# Reading a minibinder interface on a tRNA-modifying enzyme

The surface this binder covers mixes charged side chains with aromatic ones, spread over helices and the loops around them. It belongs to tRNA-uridine aminocarboxypropyltransferase from an unclassified Bacteriovorax, possibly just one domain of the enzyme.

The target sequence: MCYCHLIKNLKTESKQLILRHFKEKDHPFNTAKMAEMSLSDCTILDSDDPNFTNEISDFITKENPFLLFYTSESKELEESLNEIPSKNFIALDGTWDKAKKILFSNESLSKIPIFHLNPKSETIYRPIRKACAENFISTVEAIKEAIELIENRNDLEELLEPLRFTVQEQLKYQKKGPS

The starting 75-residue minibinder: PSYRGLIALARELKAQYPYAARNYEDFIERAEEAQEDGSETPAVIARDLIEGAPQFMSGADLDDVIRRMEALIAQ

Computed backbone of the complex, before any changes:
Amino acid sequence: MCYCHLIKNLKTESKQLILRHFKEKDHPFNTAKMAEMSLSDCTILDSDDPNFTNEISDFITKENPFLLFYTSESKELEESLNEIPSKNFIALDGTWDKAKKILFSNESLSKIPIFHLNPKSETIYRPIRKACAENFISTVEAIKEAIELIENRNDLEELLEPLRFTVQEQLKYQKKGPS
Amino acid sequence: PSYRGLIALARELKAQYPYAARNYEDFIERAEEAQEDGSETPAVIARDLIEGAPQFMSGADLDDVIRRMEALIAQ
Repeated sequence: MCYCHLIKNLKTESKQLILRHFKEKDHPFNTAKMAEMSLSDCTILDSDDPNFTNEISDFITKENPFLLFYTSESKELEESLNEIPSKNFIALDGTWDKAKKILFSNESLSKIPIFHLNPKSETIYRPIRKACAENFISTVEAIKEAIELIENRNDLEELLEPLRFTVQEQLKYQKKGPS
Repeated sequence: PSYRGLIALARELKAQYPYAARNYEDFIERAEEAQEDGSETPAVIARDLIEGAPQFMSGADLDDVIRRMEALIAQ
């Protein structure tokens, strides 16, 4: 299953650094990869990279980002747009506990402002993950919503086309089982 | 609560809720490591699971997990 023909080079003012737990590399349709391939200024940094900590510190110093993540102390991004330090952000890619460990293991991340999304749309994954959290969205969906809020734009739907394709293909195989 | 009890419950939840299996696998690994090195208690891990569960579950499934983890903590 190849989605390469759906990849665009979408221009943004925002720069994104995705901190990806290294086990996510083994997933064939990792949505962080979809974002990196489609966005003009988006980079994945894997947690097993020997320069992981230094690259985070360098991005923070150079780009003055916020962290896009939910904590009990984070503020809702849409309601706090006047408080963001810049349009640049760091996103975390992994399961809840793995992403949280990235945050707590990297002192520089605790020093930047944290904002979370209140997703406006149901995740594209819903048909194949019917009982997942009501507010769940994938990494590429979160990045799309964040950029559209930060840049006050609504033209990034093409960012989600690889995800729509992979979900549609997965549904074909699942629905073709016994009826 | 014991590490063995926490690990057993997390394995049951992993099997019962396959859409969240990766999340429960993380907590199983975390509990196994803590059992070996004493770095955190089973109660601390279970409370953190309860705090995080709304991020990967919802509805009656979430209510079930919270109830069973709270029962584990109460012991």

Every structure and binding outcome here is computed, not measured. Each mutant is built on and compared with the baseline, the best design so far, which changes only when a mutant beats it.

## Q55Y

What does an aromatic ring do in place of Gln55, on the binder's third helix? The mutation is predicted to be neutral, so the baseline stays. Tyrosine rests against the target's Tyr70 and Trp96 just as glutamine does. The binder's Tyr19 also picks up target Arg129, without evident benefit.

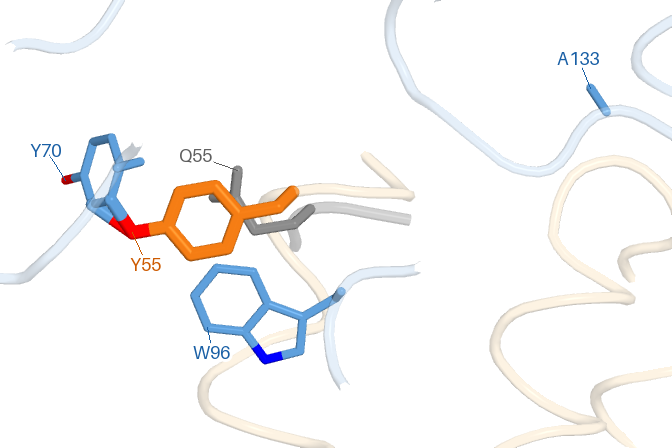
Q55Y with target Tyr70, Trp96 and Ala133; close-ups show the old side chain in gray, the new one in orange and target residues in blue. Each close-up shows one of several predicted models, with close polar atoms joined by dashes; only those that persist from model to model count as bonds in the text.

## R22L

Can leucine stand in for Arg22 on the binder's second helix? Predicted affinity falls. Arginine forms a salt bridge with target Glu24, hydrogen-bonds to His27 and lies against His27 and Thr95. Leucine only grazes Thr95, and the binder's Phe56 loses touch with target Trp96. Leucine may simply suit this polar patch poorly.

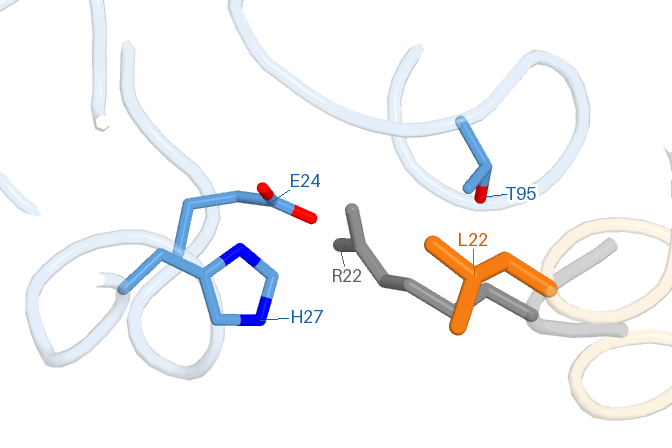
R22L with target Glu24, His27 and Thr95.

## F56P

How does proline fare in place of the binder's Phe56? It is predicted to be strongly deleterious. Phenylalanine leans on target Trp96, whereas the mutant cannot be placed on the target with confidence. Proline removes the ring and may also distort the third helix.

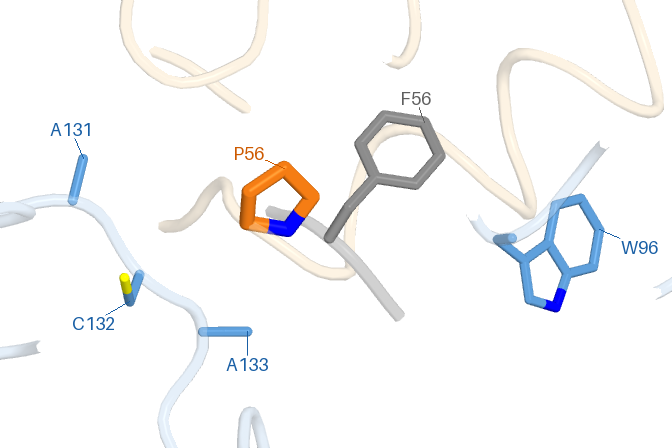
F56P with target Trp96, Ala131, Cys132 and Ala133.

## N23E

What if Asn23, on the binder's second helix, becomes glutamate? The mutant outperforms in silico and becomes the baseline. Both side chains sit against target Thr95 and hydrogen-bond to the backbone of Trp96, so the contacts alone do not explain the gain.

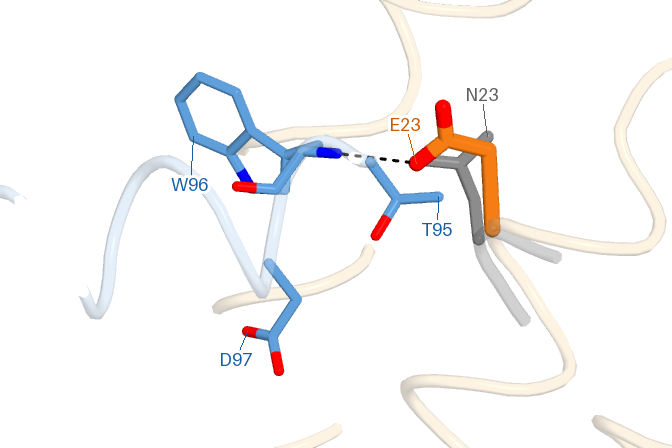
N23E with target Thr95, Trp96 and Asp97.

## D26N

Does it matter if Asp26, a turn further along that helix, becomes an amide? Predicted affinity falls sharply. Asparagine keeps the hydrogen bond to target Thr95 and the packing against Thr95 and Lys98. The likely loss is the negative charge beside Lys98, although this baseline shows no salt bridge between them.

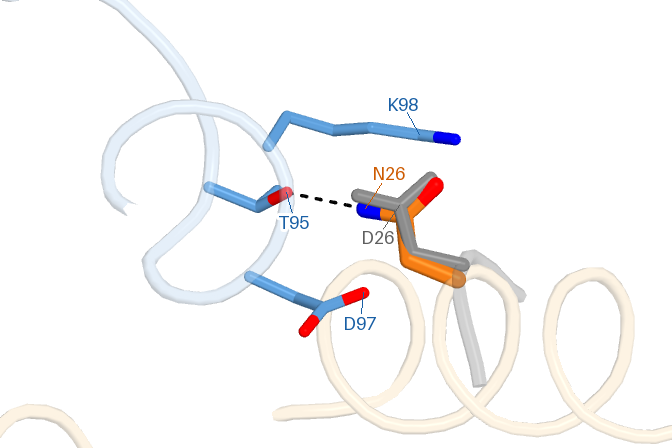
D26N with target Thr95, Asp97 and Lys98.

## D26Y

And tyrosine at the same binder position? It is predicted to destabilize the complex severely. Aspartate nestles against target Thr95 and Lys98, but the mutant yields no reliable binding arrangement to inspect. Lost charge and added bulk are both plausible causes.

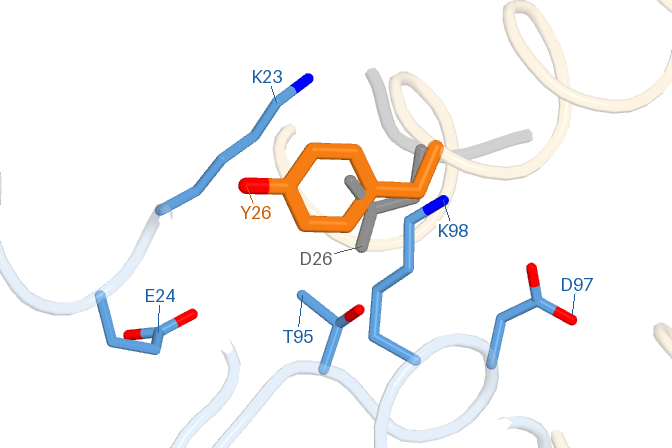
D26Y with target Lys23, Glu24, Thr95, Asp97 and Lys98.

## F27E

What happens when the binder's neighboring Phe27 turns acidic? The mutant underperforms in silico. The ring's packing against target Trp96 and Asp97 gives way to a negative charge near Asp97, which probably repels it. A new hydrogen bond from the binder's Asp48 backbone to Trp96 does not appear to compensate.

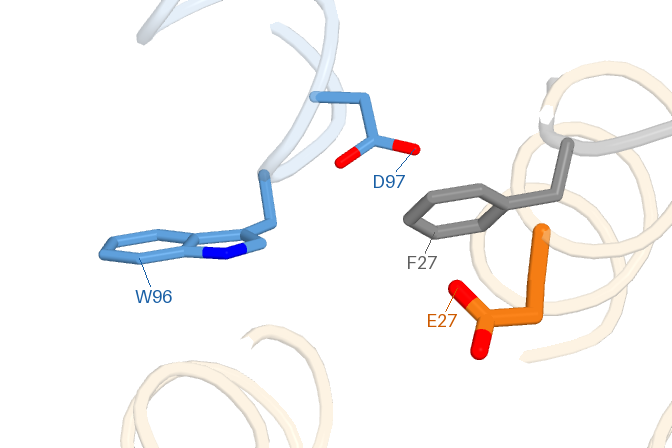
F27E with target Trp96 and Asp97.

## R22N

How does a small polar residue do in place of the binder's Arg22? Asparagine is predicted to be deleterious. Like leucine, it hardly reaches target Thr95 and gives up Glu24 and His27. Polarity alone does not seem to be enough here.

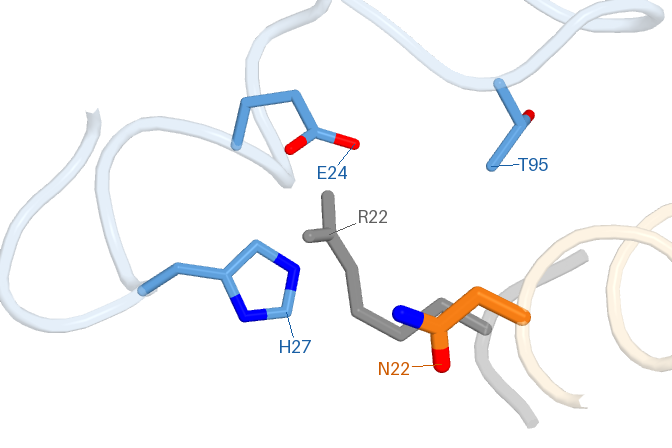
R22N with target Glu24, His27 and Thr95.

## Q55L

What does leucine make of binder position 55? Predicted affinity drops steeply. It touches target Tyr70 and Trp96 as glutamine does, but the binder's Glu51 loses its salt bridge to target Lys100. Leucine's branched shape may shift how the helix sits.

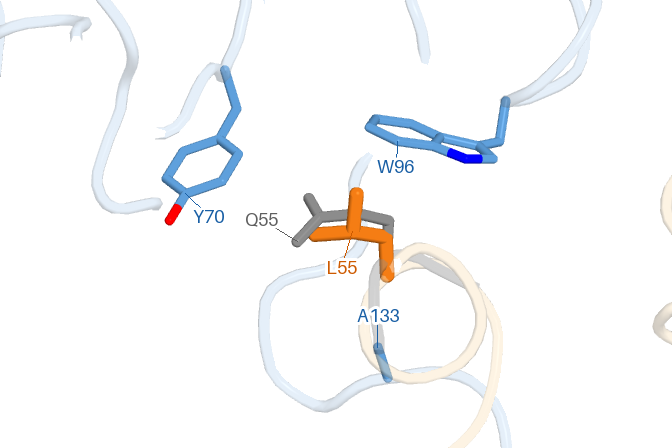
Q55L with target Tyr70, Trp96 and Ala133.

## Q55M

And methionine in that spot? It is predicted to stabilize the complex, and it joins N23E in the baseline. Target Tyr70 and Trp96 remain its partners. The binder's Phe56 slips off Trp96, while its Glu51 now packs against target Ser72 and hydrogen-bonds to both its side chain and backbone.

Glutamine, tyrosine, leucine and methionine all touch the same rings, which suggests that shape matters more than hydrophobicity. A flexible, unbranched methionine may let its neighbors settle more favorably.

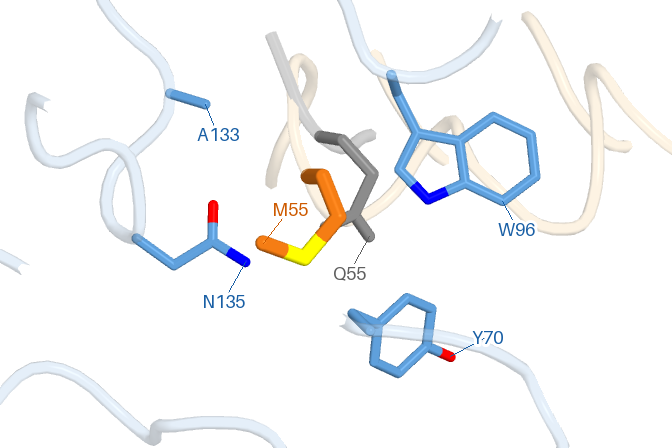
Q55M with target Tyr70, Trp96, Ala133 and Asn135.

## D48A

Asp48, on the binder's third helix, has both an acidic and a basic neighbor on the target, so what does alanine do there? The mutant underperforms badly in silico. It escapes the like charge of target Asp97 but forfeits the salt bridge to Lys100, which is probably worth more.

The interface also rearranges. The binder's Asp26 loses its salt bridge to target Lys98, its Phe27 leaves Trp96, and its Glu51 lets go of the Ser72 backbone. New bonds from binder Glu29 to target Lys98 and binder Ser58 to target Ala131 do not make up the difference.

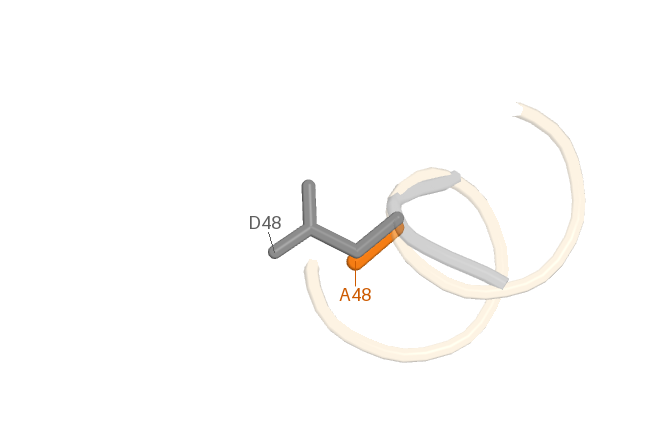
D48A with the old binder laid onto the new pose and no target residue near enough to draw.

## A60P

Does proline at Ala60, in the binder's fourth helix, affect the interface? Predicted affinity falls. Neither residue makes lasting contact with the target, yet the binder's Glu51 loses its hold on target Ser72. A backbone change may be passed along to the interface.

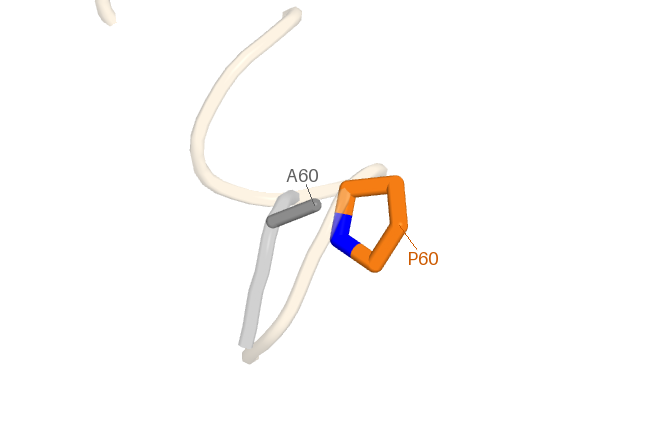
A60P, with no target residue near enough to draw.

## E29R

What about reversing the charge at Glu29, on the binder's second helix? This is predicted to destabilize the complex. Glutamate only brushes target Lys23 in this baseline, while arginine brings a positive charge close to Lys98. Repulsion is the likely cost, even though the binder's Phe56 regains target Trp96.

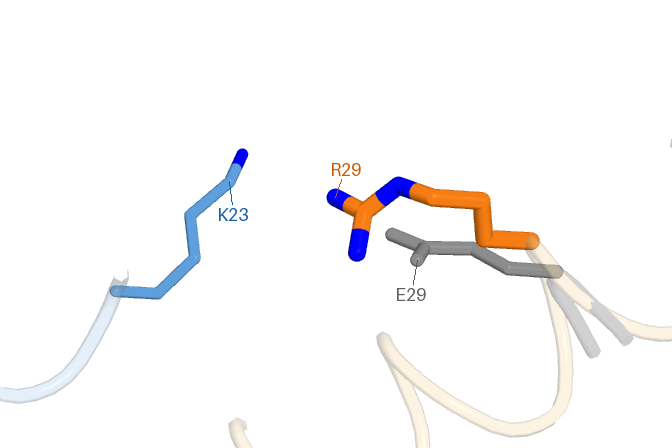
E29R with target Lys23.

## M57A

What comes of trimming Met57, in the loop after the binder's third helix? Predicted affinity rises, and the mutation is carried forward. Methionine merely skims target Ala133 and Asn135, and alanine skims only Ala133. Meanwhile the binder's Pro54 settles onto target Tyr70 and its Phe56 returns to Trp96. Removing underused bulk may let the helix sit closer.

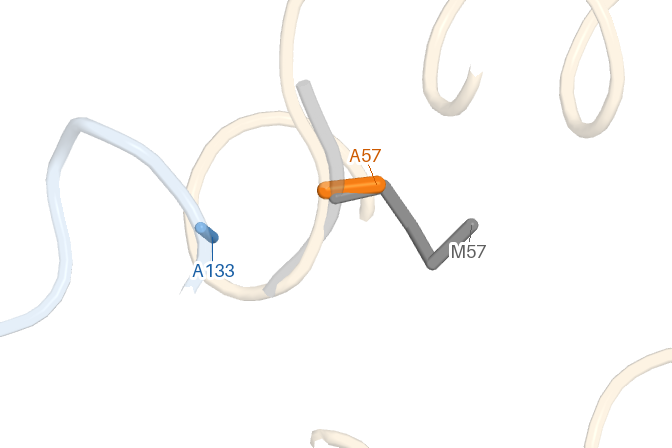
M57A with target Ala133.

## G52I

How does isoleucine fare at Gly52, on the binder's third helix? It is predicted to be highly deleterious. Glycine scarcely meets target Trp96, while isoleucine presses on Trp96 and Asp97. However, the binder's Phe27 loses Trp96, its Glu51 loses the Ser72 backbone, and its Asp48 moves away from Asp97. The added bulk seems to act as a wedge, despite a new salt bridge from binder Glu29 to target Lys23.

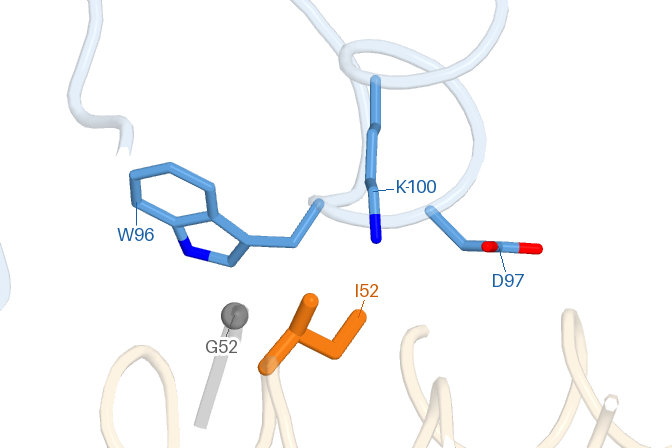
G52I with target Trp96, Asp97 and Lys100.

## R22E

What if the binder's Arg22 takes the opposite charge? Predicted affinity is essentially unchanged, and arginine stays. Glutamate gives up the salt bridge to target Glu24 and the hydrogen bond to His27, keeping only faint contact with His27 and Thr95.

Those bonds therefore look dispensable, at least on this baseline. The contacts do not explain why glutamate is tolerated when leucine and asparagine, tested on earlier baselines, are not.

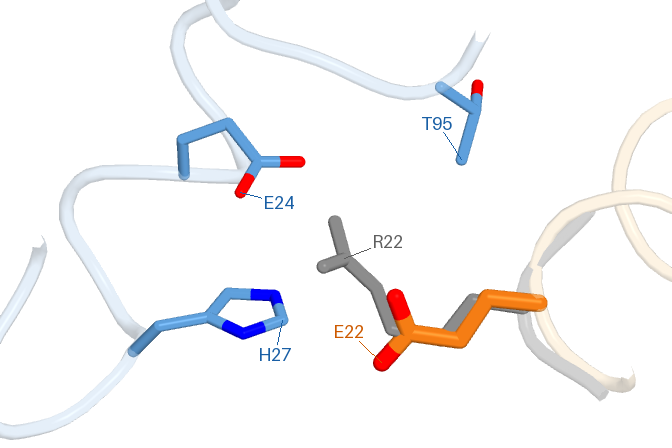
R22E with target Glu24, His27 and Thr95.

## D26Y on the updated baseline

How does tyrosine at binder position 26 fare alongside Met55 and Ala57? Predicted affinity plunges. This time the ring can be seen lying against target Thr95 and Lys98, but aspartate's hydrogen bond to Thr95 and salt bridge to Lys98 are gone. Together with D26N, this points to a need for negative charge.

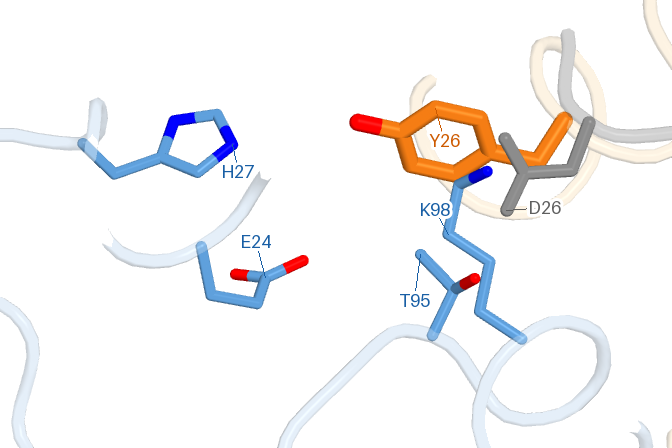
D26Y with target Glu24, His27, Thr95 and Lys98.

## What this target wants

The best design is N23E+Q55M+M57A. It far outperforms the starting binder in silico, and its interface is modeled with confidence.

The final sequence: PSYRGLIALARELKAQYPYAAREYEDFIERAEEAQEDGSETPAVIARDLIEGAPMFASGADLDDVIRRMEALIAQ

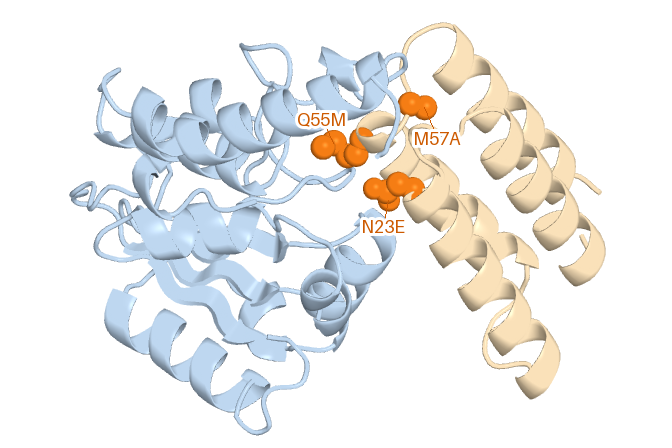
The final complex, with the target in pale blue, the binder in pale orange and side chains that differ from the start as orange spheres.

The predictions favor acidic binder residues facing the target's lysines: Asp26 at Lys98, and Asp48 and Glu51 at Lys100, with Glu51 also holding Ser72. Glutamate is preferred to asparagine at binder position 23, beside target Thr95 and Trp96, and position 22 accepts arginine or glutamate. The binder's Arg30 pairs with target Asp97 and its Tyr19 covers the Ala131 loop, though neither is mutated here.

Around the target's Trp96 and Tyr70, the models favor a close nonpolar fit from binder Phe27, Pro54, Met55 and Phe56, with small residues at 52 and 57. They disfavor removing the charge at binder positions 26 or 48, an acid at 27, arginine at 29, leucine or asparagine at 22, leucine at 55, bulk at 52, and proline at 56 or 60.